Designing an antibody Fv against a DUF3489 domain-containing protein

This site on a DUF3489 domain-containing protein from Alphaproteobacteria mixes nonpolar side chains with charged and polar ones, spread over helices and loops. A binder has to cover the greasy surface while compensating any polar group that it pulls away from water. All structures and binding outcomes here come from computation, and none has been measured.

Target sequence: MSTTESTSSVRPKPSSKLGIVLALLEKPQGASLAELVEVTGWLPHTTRAALTSLRKRGCAVVSEKAEGGGASVYRVRAEAA

Starting Fv: VH: EVKLLESGPGLVAPSESLSITCTISGFSLTDNDVSWIRQPPGKGLEWLGVILKNGNTKFNSLFKSRLSITRDNSKSQVFLEMDSLQTDDTAMYYCAKETSSKSSLYWGQGTSVTVSS VL: EIVMTQSPKFMSTSIGDRVNITCKATQNVRLLVTWYQQKPGQSPQALIFLASQRDTGVPARFTGSGSGTDFTLTINNVKSEDLADYFCLQSREYPLTFGSGTKLEIK

Predicted structure:
């Protein structure tokens, strides 16, 4: 029986590329897909999959349309202040 | 090649206004945020504010009442204006490009401003 | 505002030594810390971004570690060209705030 799946890895390791993606999403202005691609060196599809992986880990990844109709900005919603 | 070059008055009398121009090359102001930072002699660095790529500004609350940050995208220039200078506003003033994929600053060379009667 | 407390303020060291410089944040800044080097008469240059990532051209003897509130810049095998001021920046929230700096002297 395995009920211990649980609590072991909510946040990715800080030094991993997934951890770096999360860090950029935590900036005040968030990050675009292009910025995430630049820092990781991943393909855009792989980078979008990383956003899904972060959501599965419990990170509140949201997207917002950039003003002026530009590329979407992604961020992790912080606790309400 | 990314470059930022600050140009200011050098010497300003107390109670007067400061105007500094940051001329940039190698990047677009509509794609990048530009911050202003100062370094008083023998003291730590102070972030003054930012003009975001969308043109909106954010200011350090300590300076907000006397700061203005504007830009001219066609001239590749960002402008810092500060009112009511006092001697403790003497500092090296920098503009810096925020590198979004690193969450870090790329600094200009700085311009020295002395506030003295 | 997030205060970054940096130590030591001054450090005198010998060529070949290992140096640790720390920054402590008053709030959780995740990985959003950059370390800068400012050589005399120059503007700051980034060494380490996102707490641990070396910037382009930075020697491997510079390393960064930490997350959350406690961050360390380590200089292994100090060289004479490392004479500089060093400081951290948090970019988790505005206003951006800096550590007070560390002046590194080489004996």
């Amino acid at each position: 029986m395995s009920t211990t799946e649980s609590t072991s890895s909510v946040r990715p390791k800080p030094s991993s590329k997934l951890g770096i993606v999360l860090a950029l999403l935590e900036k005040p202005q968030g990050a675009s897909l292009a910025e995430l691609v630049e820092v990781t060196g991943w393909l855009p599809h792989t980078t979008r999959a990383a956003l899904t992986s972060l959501r599965k880990r419990g990170c509140a990844v949201v997207s917002e349309k950039a003003e002026g109709g530009g590329a979407s900005v992604y961020r992790v919603r912080a606790e309400a202040a | 090649e990314v470059k930022l070059l600050e140009s200011g008055p050098g010497l300003v009398a107390p109670s007067e206004s400061l105007s500094i121009t940051c001329t940039i090359s190698g990047f677009s102001l509509t794609d990048n945020d530009v911050s202003w930072i100062r370094q008083p002699p023998g003291k730590g660095l102070e972030w003054l504010g930012v003009i975001l790529k969308n043109g909106n500004t954010k200011f350090n609350s300590l300076f907000k009442s006397r700061l203005s940050i504007t830009r001219d995208n066609s001239k590749s220039q960002v402008f810092l204006e500060m009112d009511s200078l006092q001697t403790d506003d003497t500092a090296m003033y920098y503009c810096a490009k925020e590198t979004s994929s690193k969450s870090s600053l790329y600094w200009g060379q700085g311009t020295s401003v002395t506030v003295s009667s | 505002e997030i205060v970054m407390t940096q130590s030591p303020k001054f450090m005198s060291t010998s060529i070949g030594d290992r140096v640790n410089i720390t920054c402590k944040a008053t709030q959780n800044v995740r990985l959003l810390v950059t370390w800068y080097q400012q050589k005399p008469g120059q503007s700051p240059q980034a060494l380490i971004f996102l707490a641990s990532q070396r910037d382009t051209g930075v020697p491997a003897r510079f390393t960064g570690s930490g997350s959350g509130t406690d961050f360390t810049l380590t200089i292994n095998n100090v060289k004479s060209e490392d004479l500089a001021d060093y400081f951290c920046l948090q970019s988790r929230e505005y206003p951006l705030t800096f550590g007070s700096g560390t002046k590194l002297e080489i004996k």

HC and LC mark the binder's heavy and light chains, and numbering runs sequentially along each chain. Each variant is compared with the parent sequence, meaning the best design so far.

Variant 1. Problem: What does L32K, in LC CDR1, do to the design? Solution: It is far inferior by the score and is dropped. LC L32 rests against target A23, E26 and K27, whereas the lysine variant has no reliably predicted binding position. A positive charge probably sits badly between a nonpolar alanine and another lysine.

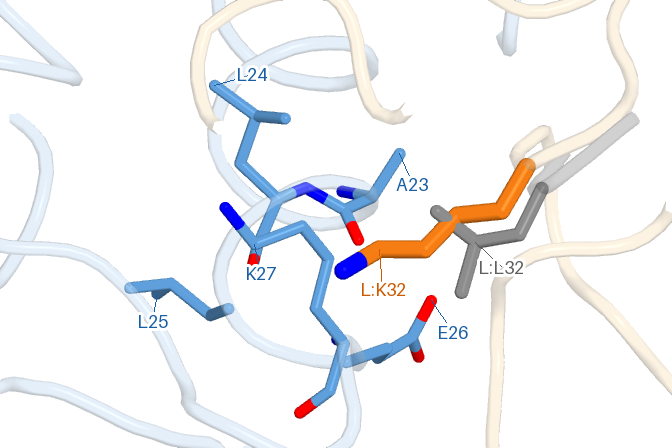
LC L32K is overlaid on the parent's pose, with the old side chain gray, the new one orange, and target A23, L24, L25, E26 and K27 blue. Each close-up shows one of several predicted models, with close polar atoms joined by dashes; the discussion ignores those that don't recur across predictions.

Variant 2. Problem: How does L31I, also in LC CDR1, fare? Solution: It is expected to help and joins the parent sequence. Isoleucine keeps leucine's contacts with target P14 and A23 and adds I20, so its earlier branching may fit this nonpolar patch better. The gain comes even though LC L32 loses contact with target E26, and LC L50 with target L24.

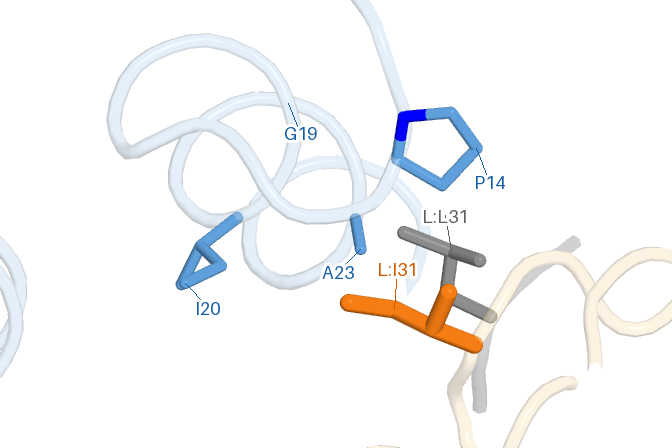
LC L31I is shown with target P14, G19, I20 and A23.

Variant 3. Problem: What follows from Y94L in LC CDR3? Solution: The change is expected to hurt greatly, so the parent sequence stands. Tyrosine lies against target P28, but leucine finds no stable partner, and HC S100 loses its hydrogen bond to target K27. A flat aromatic ring plausibly covers proline better than a shorter, branched chain does.

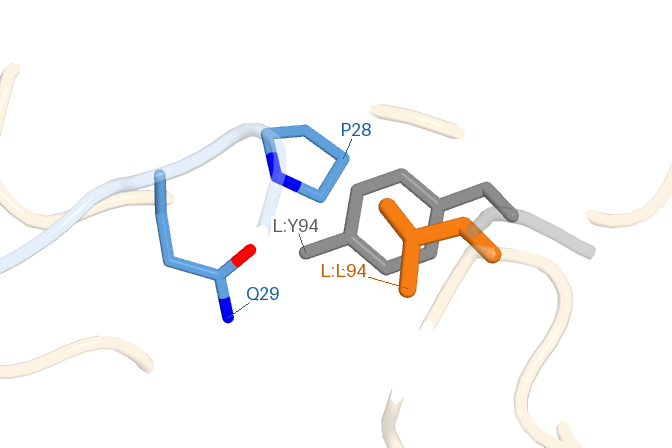
LC Y94L is shown with target P28 and Q29.

Variant 4. Problem: How does S101Y, in HC CDR3, compare with the parent sequence? Solution: By the score it is far inferior, and it is not kept. Serine hydrogen-bonds to target E38; tyrosine touches E35, E38 and V39 without making that bond. Hydrogen bonds from HC S100 and LC R92 also disappear, suggesting that the bulky ring disturbs the wider fit.

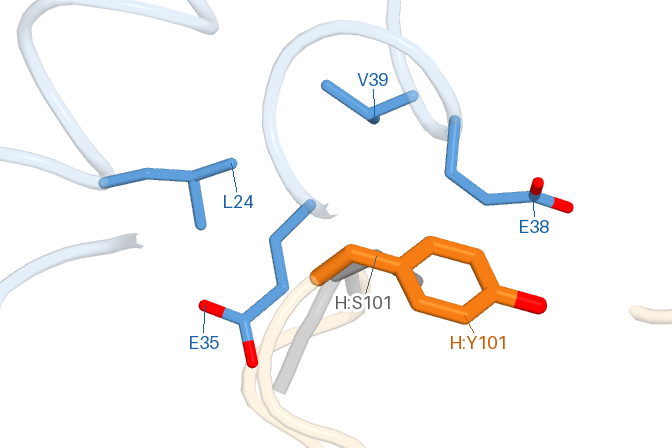
HC S101Y appears beside target L24, E35, E38 and V39.

Variant 5. Problem: What is the effect of K53L in HC CDR2? Solution: This variant is far inferior by the score and is set aside. In the parent sequence, HC K53 forms a salt bridge with target E35. Leucine cannot pair with a carboxylate and makes no lasting contact of its own, which likely explains the decline.

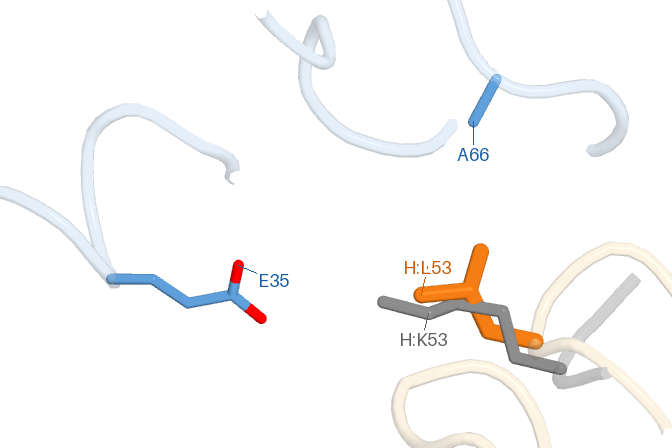
HC K53L appears with target E35 and A66.

Variant 6. Problem: What happens with R30L in LC CDR1? Solution: It is expected to hurt badly and is discarded. LC R30 forms a salt bridge with target E26 while lying against the like-charged target R11. With leucine, the complex cannot be modelled with confidence. Losing the E26 partner seems to outweigh any relief from repulsion.

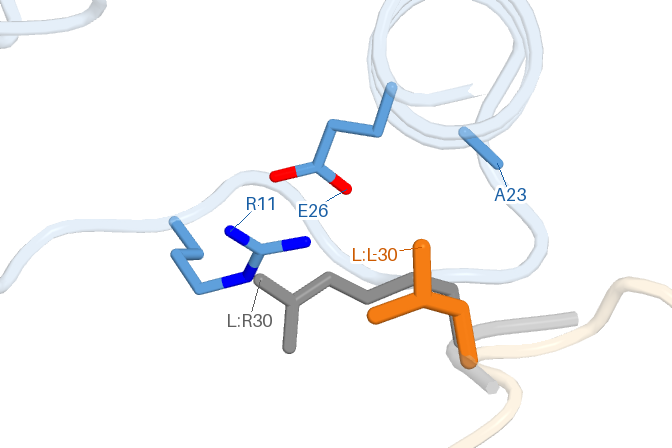
LC R30L is drawn with target R11, A23 and E26.

Variant 7. Problem: Does R92Y, in LC CDR3, help or hurt? Solution: It is expected to hurt, and arginine stays. LC R92 hydrogen-bonds to the backbone of target E26, whereas tyrosine only grazes E26, K27 and P28. The salt bridge from HC K53 to target E35 also goes, so arginine may help seat the whole Fv.

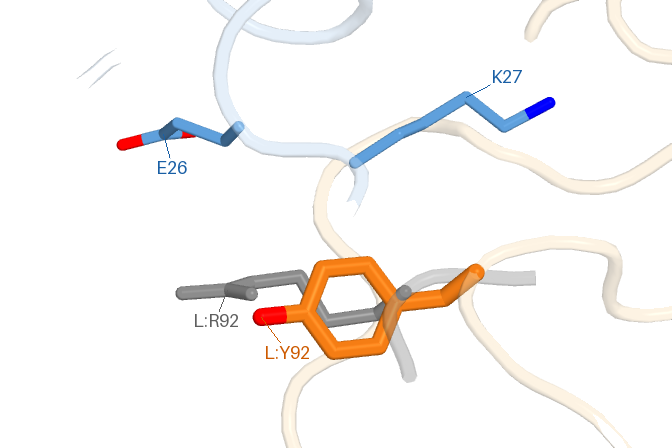
LC R92Y is drawn with target E26 and K27.

Variant 8. Problem: Where does S100I, in HC CDR3, leave the design? Solution: It is superior by the score, and the parent sequence becomes LC L31I/HC S100I. Serine hydrogen-bonds to target K27 and E35; isoleucine instead nestles against Q29, A31 and E35. New hydrogen bonds link HC E98 to target Q29 and HC S103 to target K27. Together these gains apparently outweigh the loss of serine's bonds and of the HC K53 salt bridge.

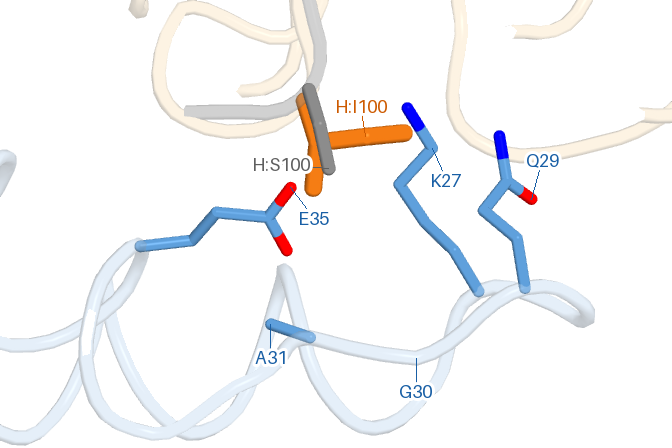
HC S100I is shown with target K27, Q29, G30, A31 and E35.

Variant 9. Problem: What does Q53F, in LC CDR2, do? Solution: The variant is inferior by the score and is not carried forward. Glutamine only brushes target I20, while phenylalanine makes fuller contact with it. That nonpolar pairing looks reasonable, so the contacts do not explain the result.

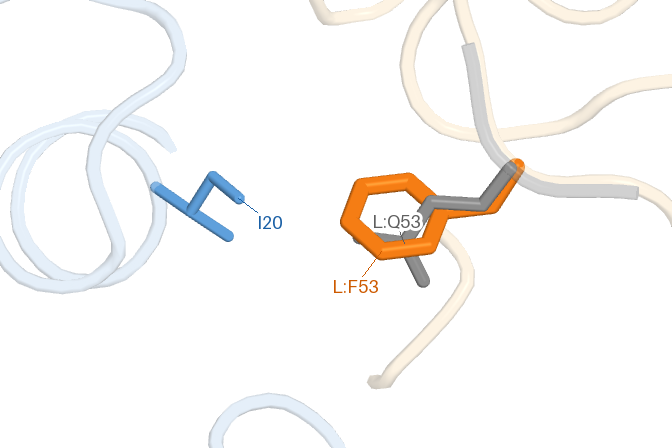
LC Q53F is shown with target I20.

Variant 10. Problem: How does LC R30Y fare? Solution: It is expected to hurt greatly, leaving the parent sequence as it is. Tyrosine hydrogen-bonds to target R11 and lies against P14, G19 and A23, but arginine's salt bridge to target E26 is gone. Although contacts with target P28 and Q29 appear elsewhere, they seem unable to replace that link.

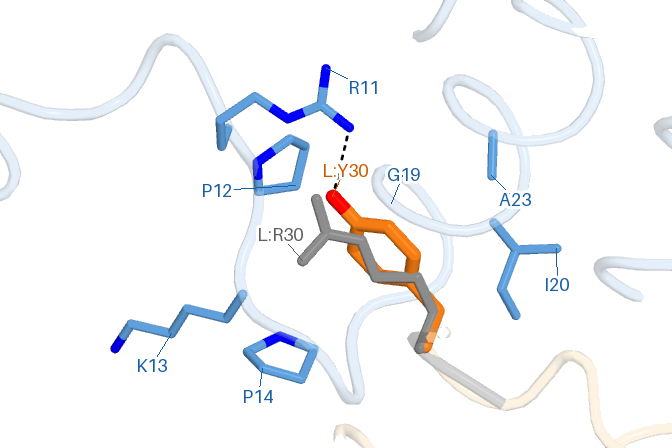
LC R30Y is shown with the parent overlaid on the new pose, near target R11, P14, G19, I20 and A23.

Variant 11. Problem: What results from HC S101G? Solution: The score places it as far inferior, so serine remains. Glycine gives up the hydrogen bond to target E38 and merely skims L24, E35 and V39, while neighbouring HC I100 and HC S103 lose contacts. Since tyrosine also forfeits that bond, a small hydroxyl side chain seems best suited here; glycine may additionally loosen the loop.

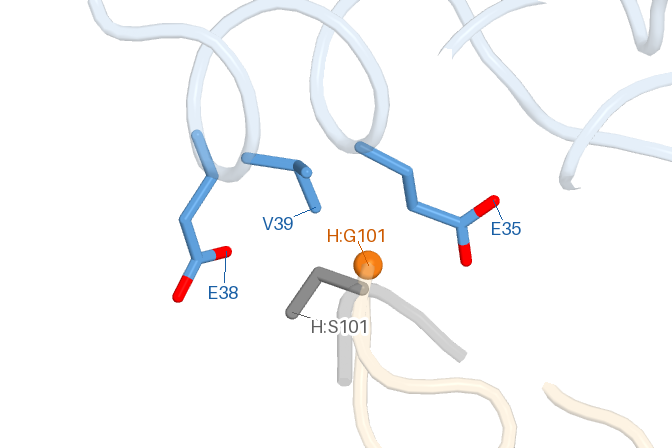
HC S101G appears with target E35, E38 and V39.

Variant 12. Problem: Does LC R30S help or hurt? Solution: This change is expected to hurt and is dropped. Serine replaces the salt bridge to target E26 with a hydrogen bond, and HC S101 loses its bond to target E38. The penalty is milder than with leucine or tyrosine, consistent with a polar link to E26 being useful and a charged one more so.

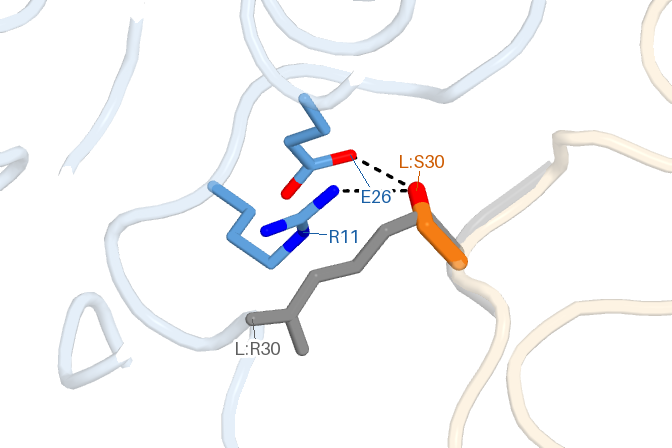
LC R30S is shown with the parent overlaid on the new pose, beside target R11 and E26.

Variant 13. Problem: What is the effect of S103G in HC CDR3? Solution: Far inferior by the score, it does not replace the parent sequence. Serine hydrogen-bonds to target K27, whereas glycine holds no consistent contact. The missing hydroxyl, perhaps along with added loop flexibility, is the likely cause.

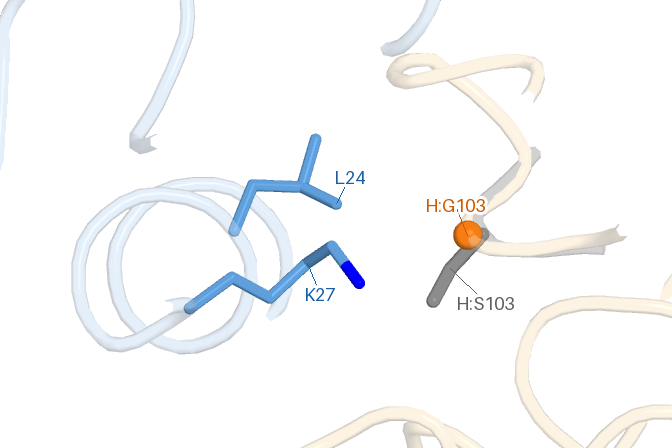
HC S103G is drawn with target L24 and K27.

Variant 14. Problem: How does LC L32K behave on the LC L31I/HC S100I parent sequence? Solution: Again it is expected to hurt severely, and leucine stays. LC L32 now touches target A23 and K27, and lysine once more leaves the binding position uncertain. The repeat suggests a local chemical mismatch that the retained changes do not relieve.

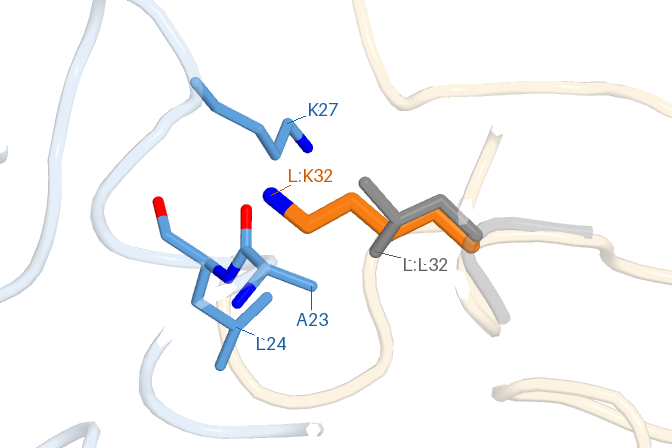
LC L32K is overlaid on the parent's pose, beside target A23, L24 and K27.

Variant 15. Problem: What follows from S91M in LC CDR3? Solution: It is inferior by the score and is left out. Serine has only a glancing contact with target K27, while the methionine variant makes a backbone hydrogen bond with it. The contacts do not account for the decline, though the larger side chain may be hard to accommodate.

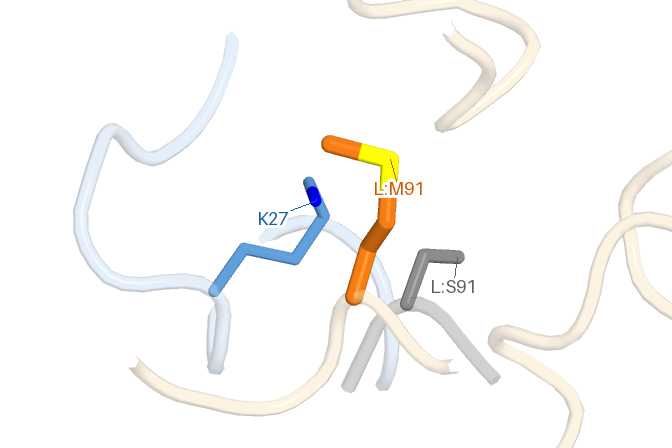
LC S91M is drawn with target K27.

Variant 16. Problem: How does L96Y, in LC CDR3, compare with the parent sequence? Solution: It is superior by the score and is kept. Leucine has no stable target contact, but tyrosine hydrogen-bonds to target K27 and Q29, probably because its ring carries a hydroxyl far enough to reach them. HC D33 also gains a hydrogen bond to target Q29, and LC Y94 settles against target P28.

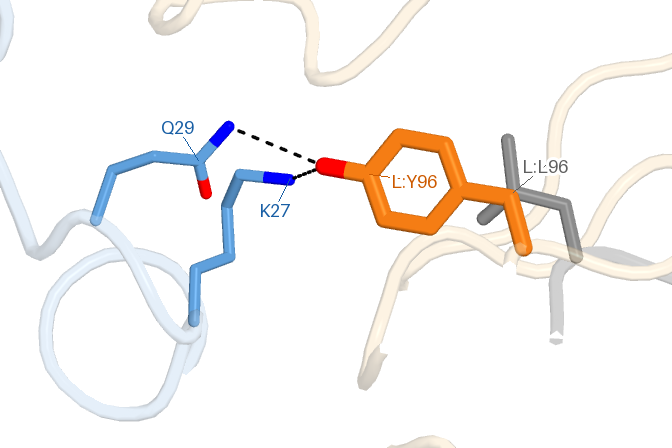
LC L96Y is shown with target K27 and Q29.

The best design overall carries LC L31I/L96Y and HC S100I. It is far superior to the starting Fv by the score, and its interface is predicted with confidence.

Final Fv: VH: EVKLLESGPGLVAPSESLSITCTISGFSLTDNDVSWIRQPPGKGLEWLGVILKNGNTKFNSLFKSRLSITRDNSKSQVFLEMDSLQTDDTAMYYCAKETISKSSLYWGQGTSVTVSS VL: EIVMTQSPKFMSTSIGDRVNITCKATQNVRILVTWYQQKPGQSPQALIFLASQRDTGVPARFTGSGSGTDFTLTINNVKSEDLADYFCLQSREYPYTFGSGTKLEIK

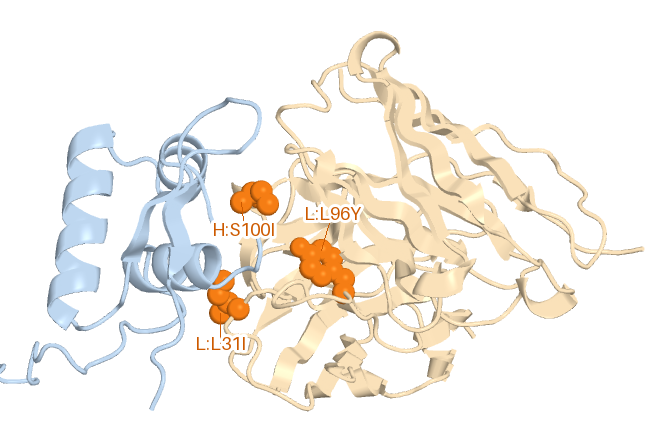
The whole final complex is shown with the target pale blue, the binder pale orange, and side chains that differ from the start as orange spheres.

The predictions favor a binder that surrounds target K27 and Q29 with polar partners. Acidic HC E98 and the hydroxyl of LC Y96 engage both, while HC S103 bonds to K27 and HC D33 to Q29. For target E26, they favor arginine at LC 30 for a salt bridge and at LC 92 for a bond to its backbone. Target E38 is best served, among the residues tried, by serine at HC 101.

Nonpolar contacts complete the modelled interface: isoleucine at LC 31 against target P14, I20 and A23, leucine at LC 32 against A23 and K27, isoleucine at HC 100 over A31, and tyrosine at LC 94 on P28. The predictions argue against lysine at LC 32, glycine at HC 101 or HC 103, and the bulkier replacements tried at HC 101, LC 53 and LC 91. Extra contact alone is no guarantee of better predicted binding, particularly when it costs a link to target E26 or E38.